# Recognizing a strand and its neighbouring loops on a bacterial acyltransferase

An arginine stands out on one β-strand of the target, a probable bacterial acyltransferase. Its long, positively charged side chain belongs to a stretch otherwise rich in alanine, leucine and isoleucine. The binder is a 67-residue miniprotein with one strand and three helices.

Target sequence: MLRSEPEKRSDGRLNARAHLIRLADPLPLQSGAVLPEVQIACQSYGHLNEARDNAVLVLHGLTSDQHAAGASSGPAGKPGWWDVAIGPGKAIDTDRYFVIVPNVLGGACGTTSPASRNPSTGRPYGLRFPVITLADMARAHAVLLDALGIAKLHATIGGCLGGFQVLEMLASCPARTGKSVIISATARTSAHNTALWAVLRAALMSDPNWRGGDYYDGPSPSDGLGLLAMTGALFWMSRETLENKFGVAPMSGVPRYTMEPDFAVEQFLNSVKGNASKGRLDANSLIYLTRAIDYFDLARDAGTLEQALKGVQDPVLLVSYASDWRYPVEEMDRIAQALPTGVLHRHLTLDSAMGHGAFLYEFESLSPALSEFLR

Starting binder: SVKIIDEFTEEELDKFADEYLELAKIRKASNGGKDFAPENQKRYDELYEILEEFGEISDVQQYVNQL

Predicted starting complex, target first:
Amino acid sequence: MLRSEPEKRSDGRLNARAHLIRLADPLPLQSGAVLPEVQIACQSYGHLNEARDNAVLVLHGLTSDQHAAGASSGPAGKPGWWDVAIGPGKAIDTDRYFVIVPNVLGGACGTTSPASRNPSTGRPYGLRFPVITLADMARAHAVLLDALGIAKLHATIGGCLGGFQVLEMLASCPARTGKSVIISATARTSAHNTALWAVLRAALMSDPNWRGGDYYDGPSPSDGLGLLAMTGALFWMSRETLENKFGVAPMSGVPRYTMEPDFAVEQFLNSVKGNASKGRLDANSLIYLTRAIDYFDLARDAGTLEQALKGVQDPVLLVSYASDWRYPVEEMDRIAQALPTGVLHRHLTLDSAMGHGAFLYEFESLSPALSEFLR
Amino acid sequence: SVKIIDEFTEEELDKFADEYLELAKIRKASNGGKDFAPENQKRYDELYEILEEFGEISDVQQYVNQL
């Protein structure tokens, strides 16, 4: 099933293997809708052992994809979003583990999404794509593991949206997950976060180029995407980090009394907006993924969080950052308290001024604990 | 209940990306594509599909857009 390939590129960088898995059957969704054709794009690193028990599933966040390590394709190959964590001798050690990173269901990087061809029309789905949930993402991951012949993972790891996916797998298929690492996450989306996503979706939908979701044959809604990225930067960074990095005084030392940018933080946000137009982001994908986040409530179907997590048997590492005002430390405490009696677990609270994104930007503080936990 | 259909290394995808970029240069030089040979157009479309389905196309397309 899996080919034997060189682990490193000819230029010495980590060489990934790309997989495209097409499901044989339609995928039923939690909403009652059905996706008639589903494919999953994923990257893998390292080698699956004969026992098939060394696999680690890494689940990406809202604005990432399966390109977690090594360099992306193309002339100016860019490092993967978690390259500092994944590789030979790194915390997620590809000399020991077979690392699998799928593009999430609804993510527009090869997995079935609003950008995919609708079999009924031959055109991209747009908003005819059905609403998907975190539970649907977890089910797609379980089907992926079946396709790869992996009965039980060594570990399942994710932060933010990836953390929600880990939690859904713990609820739906706890016998498959192995050790679980959940970073900067919660068991239920708050009204505060739902309000954030509602505003960001409104920004995307206000872009004239969005065209009701039917923009794939014309200009992308880059202004809406830019506004989403700028607003996201405010929620990723703490108030302290913004002041430390940019200061509070006008750039020139005196006010110019202009509507043009006059503060360092404004120049930063203009850069964020400009970079968003160059990225891999798809507006409809973001609309659908953030709606899935809105509906995320691990306890909804089971009645309580304890009942949702009753099947968990393997160790759990919960990681929170004190400065993360999106997902406060208390949310992880609630998850820890809901785990069954006798489950080994640890709630690691880290100090960082970086806030929500610290596990990506300040990985060194997490690296020793993660490396030790995976062993 | 599933099929694994396609599998490439990043090195193989890099070679596809390089070939796609080279065809994009030829296409631009062929009267903006109007004189692009049909066999080149077929290969160009095939490579686009591979790169798109494996999530590689956006990085490569940035360089195509600079031609």

All structures and effects on binding are a prediction model's presumably reasonable guesses, not measurements. Each candidate is compared with the parent, the best design up to that point, and every change is made in the binder.

## 1. I4E and D6I

The first candidate removes an acid from position 6 of the binder's strand and places one at position 4. The starting design has no reliable placement on the target, so Ile4 and Asp6 have no assignable contacts. Carrying both changes, the binder forms a far stronger predicted interaction and becomes the parent.

Glu4 makes a salt bridge with target Arg22, Ile6 rests against target Leu20, and each exchanges backbone hydrogen bonding with its partner. Matching acid to base and hydrocarbon to hydrocarbon probably settles the strands in register, although the two contributions cannot be separated.

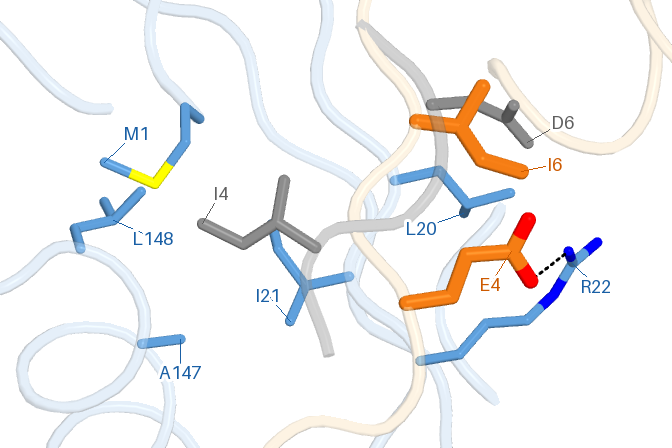
I4E and D6I near target Leu20, Ile21 and Arg22, with old side chains gray, new ones orange and target residues blue. These views use one predicted model apiece and draw its polar contacts as dashes; the text follows the consensus of the predictions, so the two can differ.

## 2. E10Q

Glu10, in the binder's first helix, lies against target Ala16 and hydrogen-bonds to its backbone. Calculations indicate that E10Q favors complex formation, and the change is carried forward.

Gln10 keeps the backbone pairing and packing with Ala16 and adds hydrogen bonds to target Asn15, Gln43 and Ser73. An amide can both donate and accept hydrogen bonds, and it sheds water more cheaply than a carboxylate. These uncharged surroundings probably suit a neutral side chain.

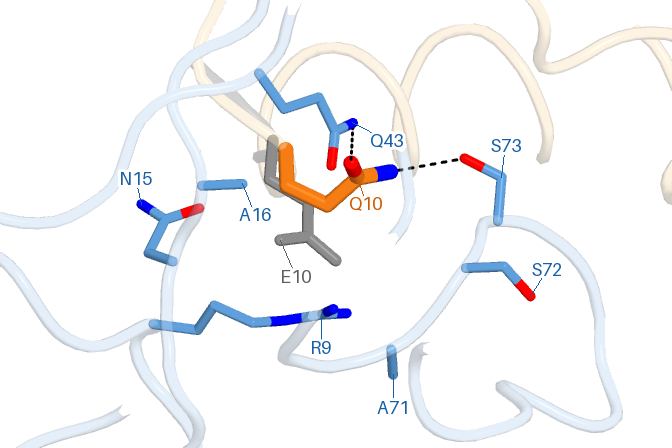
E10Q among target Asn15, Ala16, Gln43 and Ser73.

## 3. E4H

Binder Glu4 has both backbone pairing and a salt bridge with target Arg22. When E4H is introduced, predicted binding declines, and the parent stays.

His4 preserves the pairing and leans on the arginine, but a mostly neutral ring cannot form the salt bridge. This single change suggests that the charge at position 4 contributes something that packing does not replace.

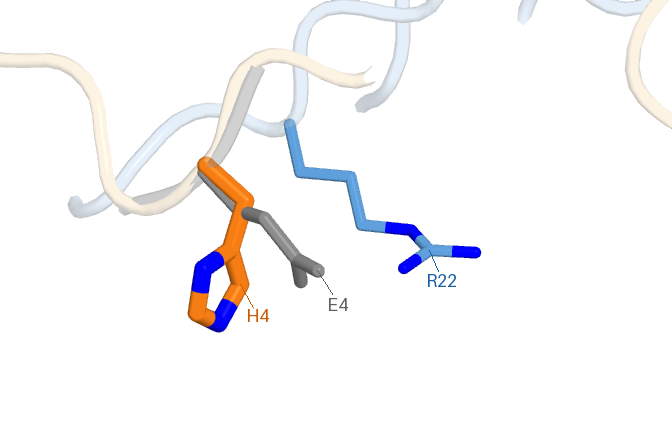
E4H beside target Arg22.

## 4. E7W and E11Y

On the binder's strand, Glu7 forms a salt bridge with target Arg17 and both packs against and hydrogen-bonds to target His19. In the first helix, Glu11 hydrogen-bonds to target Ser10 and Asn15. Together, E7W and E11Y decrease the binder's predicted affinity, and neither is kept.

Trp7 lies across Arg17 and His19, Tyr11 only grazes target Arg9, and binder Ile6 loses its packing against target Leu20. Aromatic bulk seems a poor exchange for these polar bonds, though either change could be responsible.

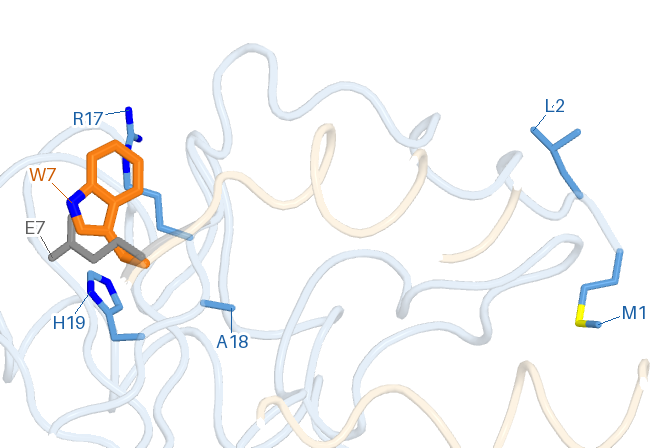
E7W near target Arg17, Ala18 and His19.

## 5. F8Y and E53N

Phe8, on the binder's strand, pairs with the backbone of target Ala18. Glu53, in the second helix, touches target Leu20 and forms a salt bridge with target Arg22. The candidate with F8Y and E53N is predicted to bind better and becomes the parent.

Tyr8 makes the same backbone contact as before. Asn53 stays against Leu20 but trades the salt bridge for a hydrogen bond to target Gln39. The shorter side chain may fit better while binder Glu4 still engages Arg22, but the gain could also come from the tyrosine.

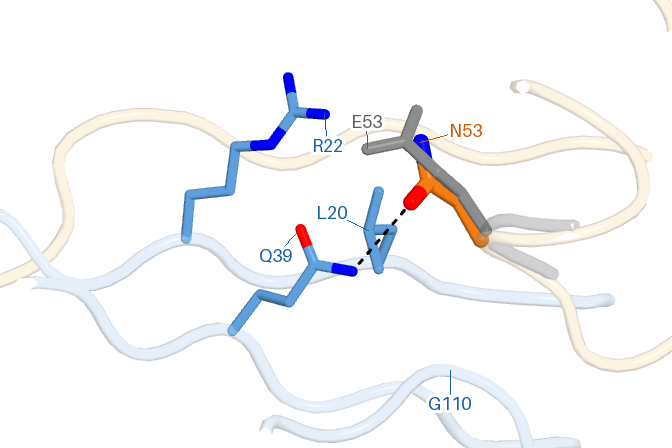
E53N among target Leu20, Arg22 and Gln39.

## 6. K3D and I6Y

Binder Lys3 pairs with the backbone of target Arg22 and touches target Ala24, while Ile6 sits against target Leu20. Carrying K3D and I6Y, the binder forms a weaker modelled interaction than the parent, so both are discarded.

Asp3 retains the lysine's contacts, and Tyr6 spreads from Leu20 onto Arg22. Binder Glu4 loses its packing against that arginine, although Glu7 gains a salt bridge to target Arg17. The ring may crowd Glu4, but the charge reversal at position 3 cannot be excluded as the cause.

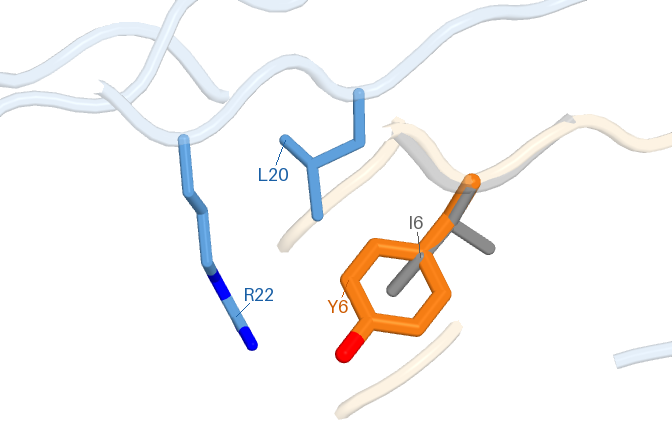
I6Y beside target Leu20 and Arg22.

## 7. Q62E

Gln62, in the binder's third helix, rests on target Lys278 and hydrogen-bonds to its backbone. Calculations indicate that Q62E is about neutral toward complex formation, and the parent keeps glutamine.

Glu62 retains the packing but exchanges the hydrogen bond for a salt bridge to a different target lysine, Lys78. The gain and loss plausibly cancel.

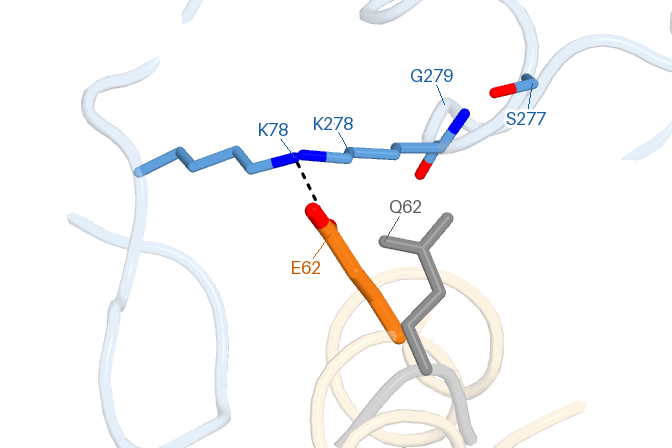
Q62E near target Lys78 and Lys278.

## 8. N53D and S58H

Binder Asn53 contacts target Leu20 and Gln39, and Ser58, in the third helix, touches target Arg280. When N53D and S58H are introduced, predicted binding holds roughly steady, and neither is adopted.

Asp53 keeps both contacts and adds a salt bridge to target Arg22. His58 stays on Arg280 and bonds to the backbone of target Ala108, while binder Glu7 engages target Arg17. These extra contacts bring no evident benefit, perhaps because polar groups must give up water to make them.

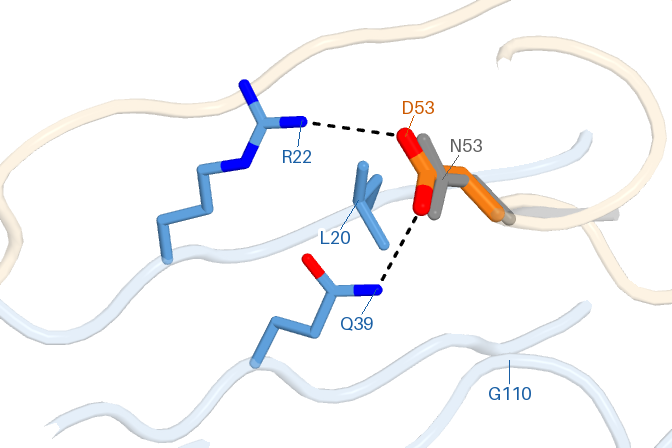
N53D among target Leu20, Arg22 and Gln39.

## 9. S1G and F54V

The binder's terminal Ser1 pairs with the backbone of target Ala24 and hydrogen-bonds to Asp25 beside it. Phe54, in the second helix, covers target Ala18, His19 and Leu20. S1G and F54V leave the binder's predicted affinity essentially unaltered, and the parent stands.

Both positions keep their backbone bonds, but Gly1 loses Asp25 and Val54 packs only against Ala18. Among other shifts, binder Ile5 meets target Ala147 and binder Glu56 bonds to target His67, which may compensate.

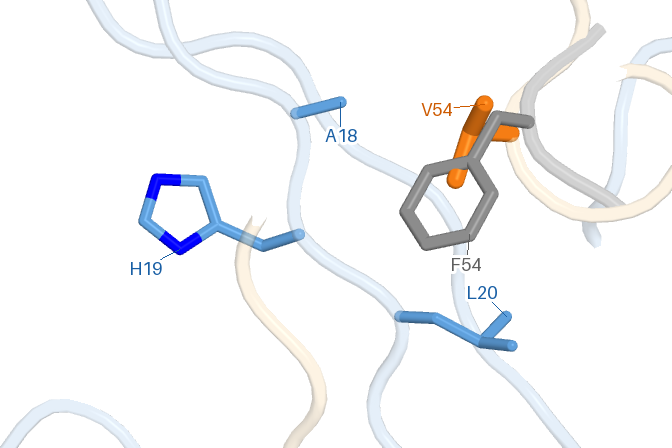
F54V beside target Ala18, His19 and Leu20.

## 10. E52K

Glu52, in the binder's second helix, only brushes target Gly110. The E52K candidate shows no real gain or loss in predicted binding and is set aside.

Lys52 skims target Cys109, Gly110 and Ala115, and binder Gly55 gains a backbone bond to Cys109. Position 52 is probably too peripheral for its charge to matter much.

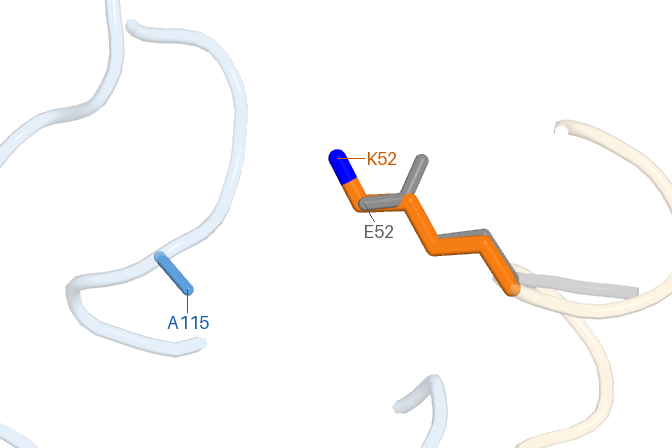
E52K near target Ala115.

## 11. Y8A and E11L

Binder Tyr8 pairs with the backbone of target Ala18, while Glu11 has no persistent target contact in this parent. Carrying Y8A and E11L, the binder forms a weaker predicted interaction, and the pair is dropped.

Ala8 keeps the pairing, and Leu11 finds no lasting partner. Between them, binder Gln10 loses its packing against target Ala16 and its bond to target Gln43. The ring at position 8 may support the junction of strand and helix, though this candidate does not isolate its role.

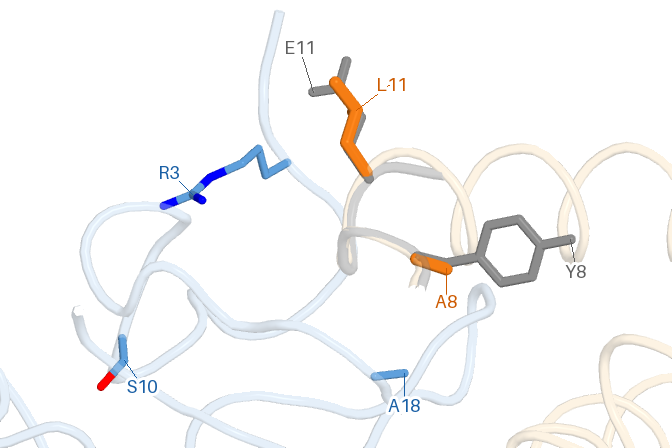
Y8A and E11L with target Arg3, Ser10 and Ala18.

## 12. Q10W and L13T

Binder Gln10 contacts target Ala16, Gln43 and Ser73. One helical turn on, Leu13 scarcely reaches target Ala18 and Ser73. Calculations indicate that Q10W with L13T is roughly neutral toward complex formation, so the parent remains.

Trp10 gives up the glutamine's side-chain bonds but stays on Ala16, lies against target Lys8 and Arg9, and bonds to the backbone of target Ala71. Thr13 now bonds to Ser73. One set of contacts appears to substitute for another.

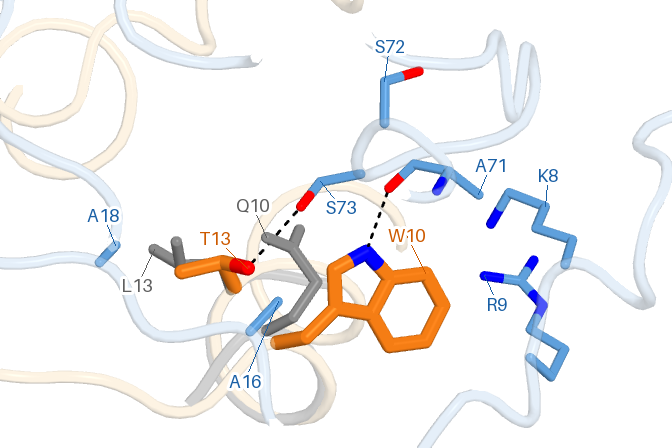
Q10W and L13T among target Lys8, Arg9, Ala16, Ala71 and Ser73.

## 13. T9F and Q10S

Thr9, ending the binder's strand, lightly touches target Ala16 and Arg17, while Gln10 bonds to target Ala16, Gln43 and Ser73. When T9F and Q10S are introduced, computed binding holds about steady, and neither is retained.

Phe9 packs against target Arg3, Glu5 and Arg17. Ser10 keeps Ala16 and bonds to target Arg9 and Asn15. Position 10 seems to accept neutral side chains of very different sizes, although the accompanying changes could mask a cost.

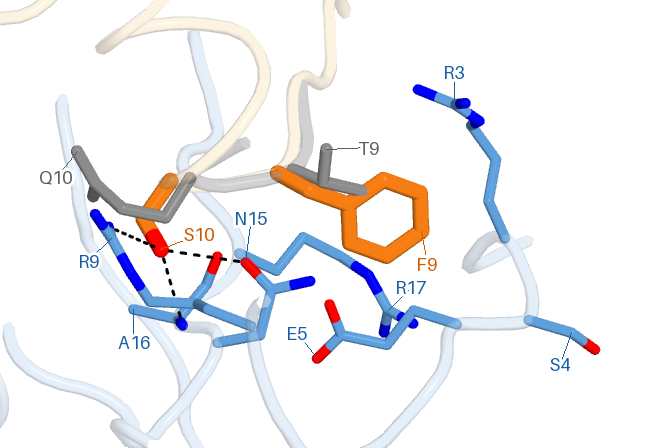
T9F and Q10S among target Arg3, Glu5, Arg9, Asn15, Ala16 and Arg17.

## 14. E7G and N53S

Binder Glu7 packs against and bonds to target His19, and Asn53 contacts target Leu20 and Gln39. E7G and N53S together decrease the binder's expected affinity, and the parent is kept.

Gly7 loses His19, making only a backbone bond to target Ser4, and Ser53 hardly reaches Leu20 or Gln39. Binder Glu56 gains hydrogen bonds, but Ser1 and Gln10 lose some. Either shortened side chain could explain the decline, and glycine may also loosen the strand.

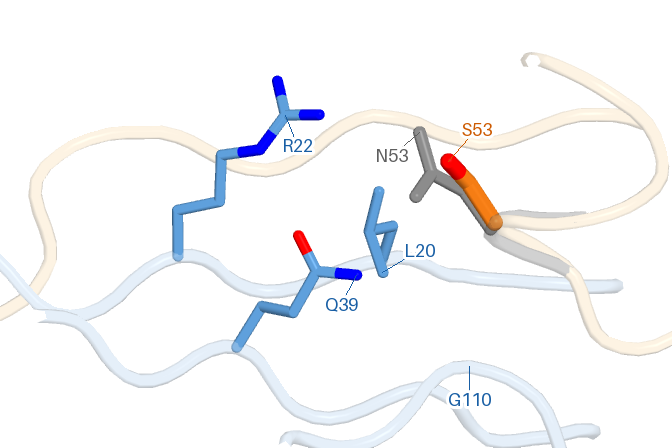
N53S near target Leu20, Arg22, Gln39 and Gly110.

## 15. E11R and A17Q

In the binder's first helix, Glu11 lacks a stable target partner and Ala17 just reaches target Ser73 and Gly74. The candidate with E11R and A17Q is predicted to bind far worse and is dropped.

It has no dependable placement on the target, so contacts cannot explain the result. Glutamine may be too large for the space beside the target loop, or the new arginine may be repelled by the target's basic N-terminal region.

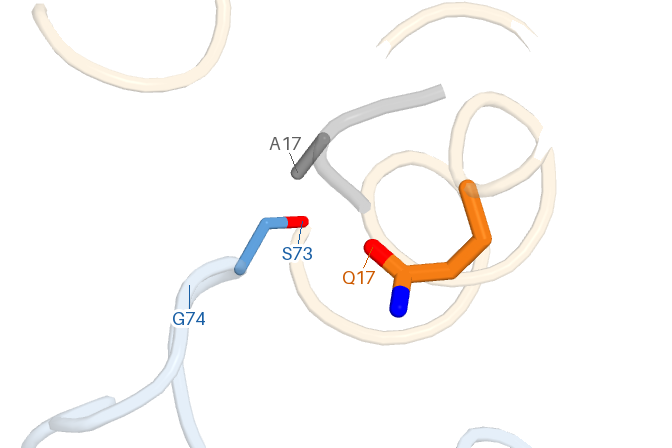
A17Q, laid onto the parent's pose, beside target Ser73 and Gly74.

## 16. Y8I

Binder Tyr8 meets target Ala18 through its backbone. Carrying Y8I alone, the binder forms a weaker predicted interaction, so tyrosine stays.

Ile8 preserves the pairing, and binder Ile5 even gains contact with target Ala147, so the contacts do not account for the loss. As with alanine here, removing the ring may disturb the binder's own packing.

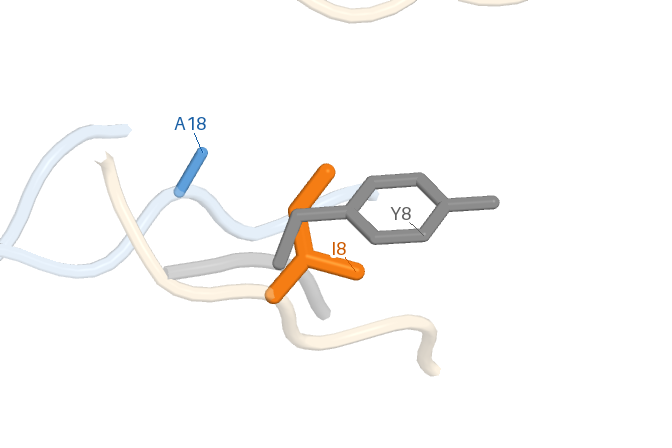
Y8I beside target Ala18.

## What the target asks of a binder

The best design overall is candidate 5, which carries I4E, D6I, F8Y, E10Q and E53N and is predicted to bind far better than the start.

Final binder: SVKEIIEYTQEELDKFADEYLELAKIRKASNGGKDFAPENQKRYDELYEILENFGEISDVQQYVNQL

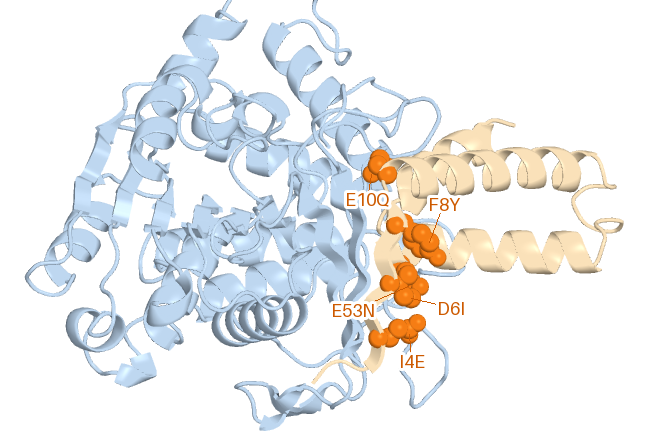
The final complex, with the target pale blue, the binder pale orange and side chains that differ from the start as orange spheres.

The predictions favor a binder whose backbone pairs with the target from Ala16 to Ala24. Along the binder's strand, they favor an acid at position 4 facing target Arg22, a compact hydrophobic residue at 6 against target Leu20, and an aromatic ring at 8. Glutamate at 7, beside target His19, also looks worth keeping. The evidence for positions 6 and 7 comes only from paired changes.

In the binder's helices, the predictions favor an uncharged residue at 10 and, less certainly, asparagine or aspartate at 53 to reach target Gln39. Binder Glu56, Asp59 and Tyr63 complete the modelled interface against target Ser73, Arg280 and Pro75, respectively, but remain untested. The substitutions tried at binder positions 1, 9, 13, 52, 54, 58 and 62 are tolerated without benefit.

The predictions disfavor losing the charge at 4 or the ring at 8. Paired changes also counsel against a large ring at 6, tryptophan or glycine at 7, serine at 53 and, above all, arginine at 11 combined with glutamine at 17. Additional contacts alone do not ensure stronger predicted binding.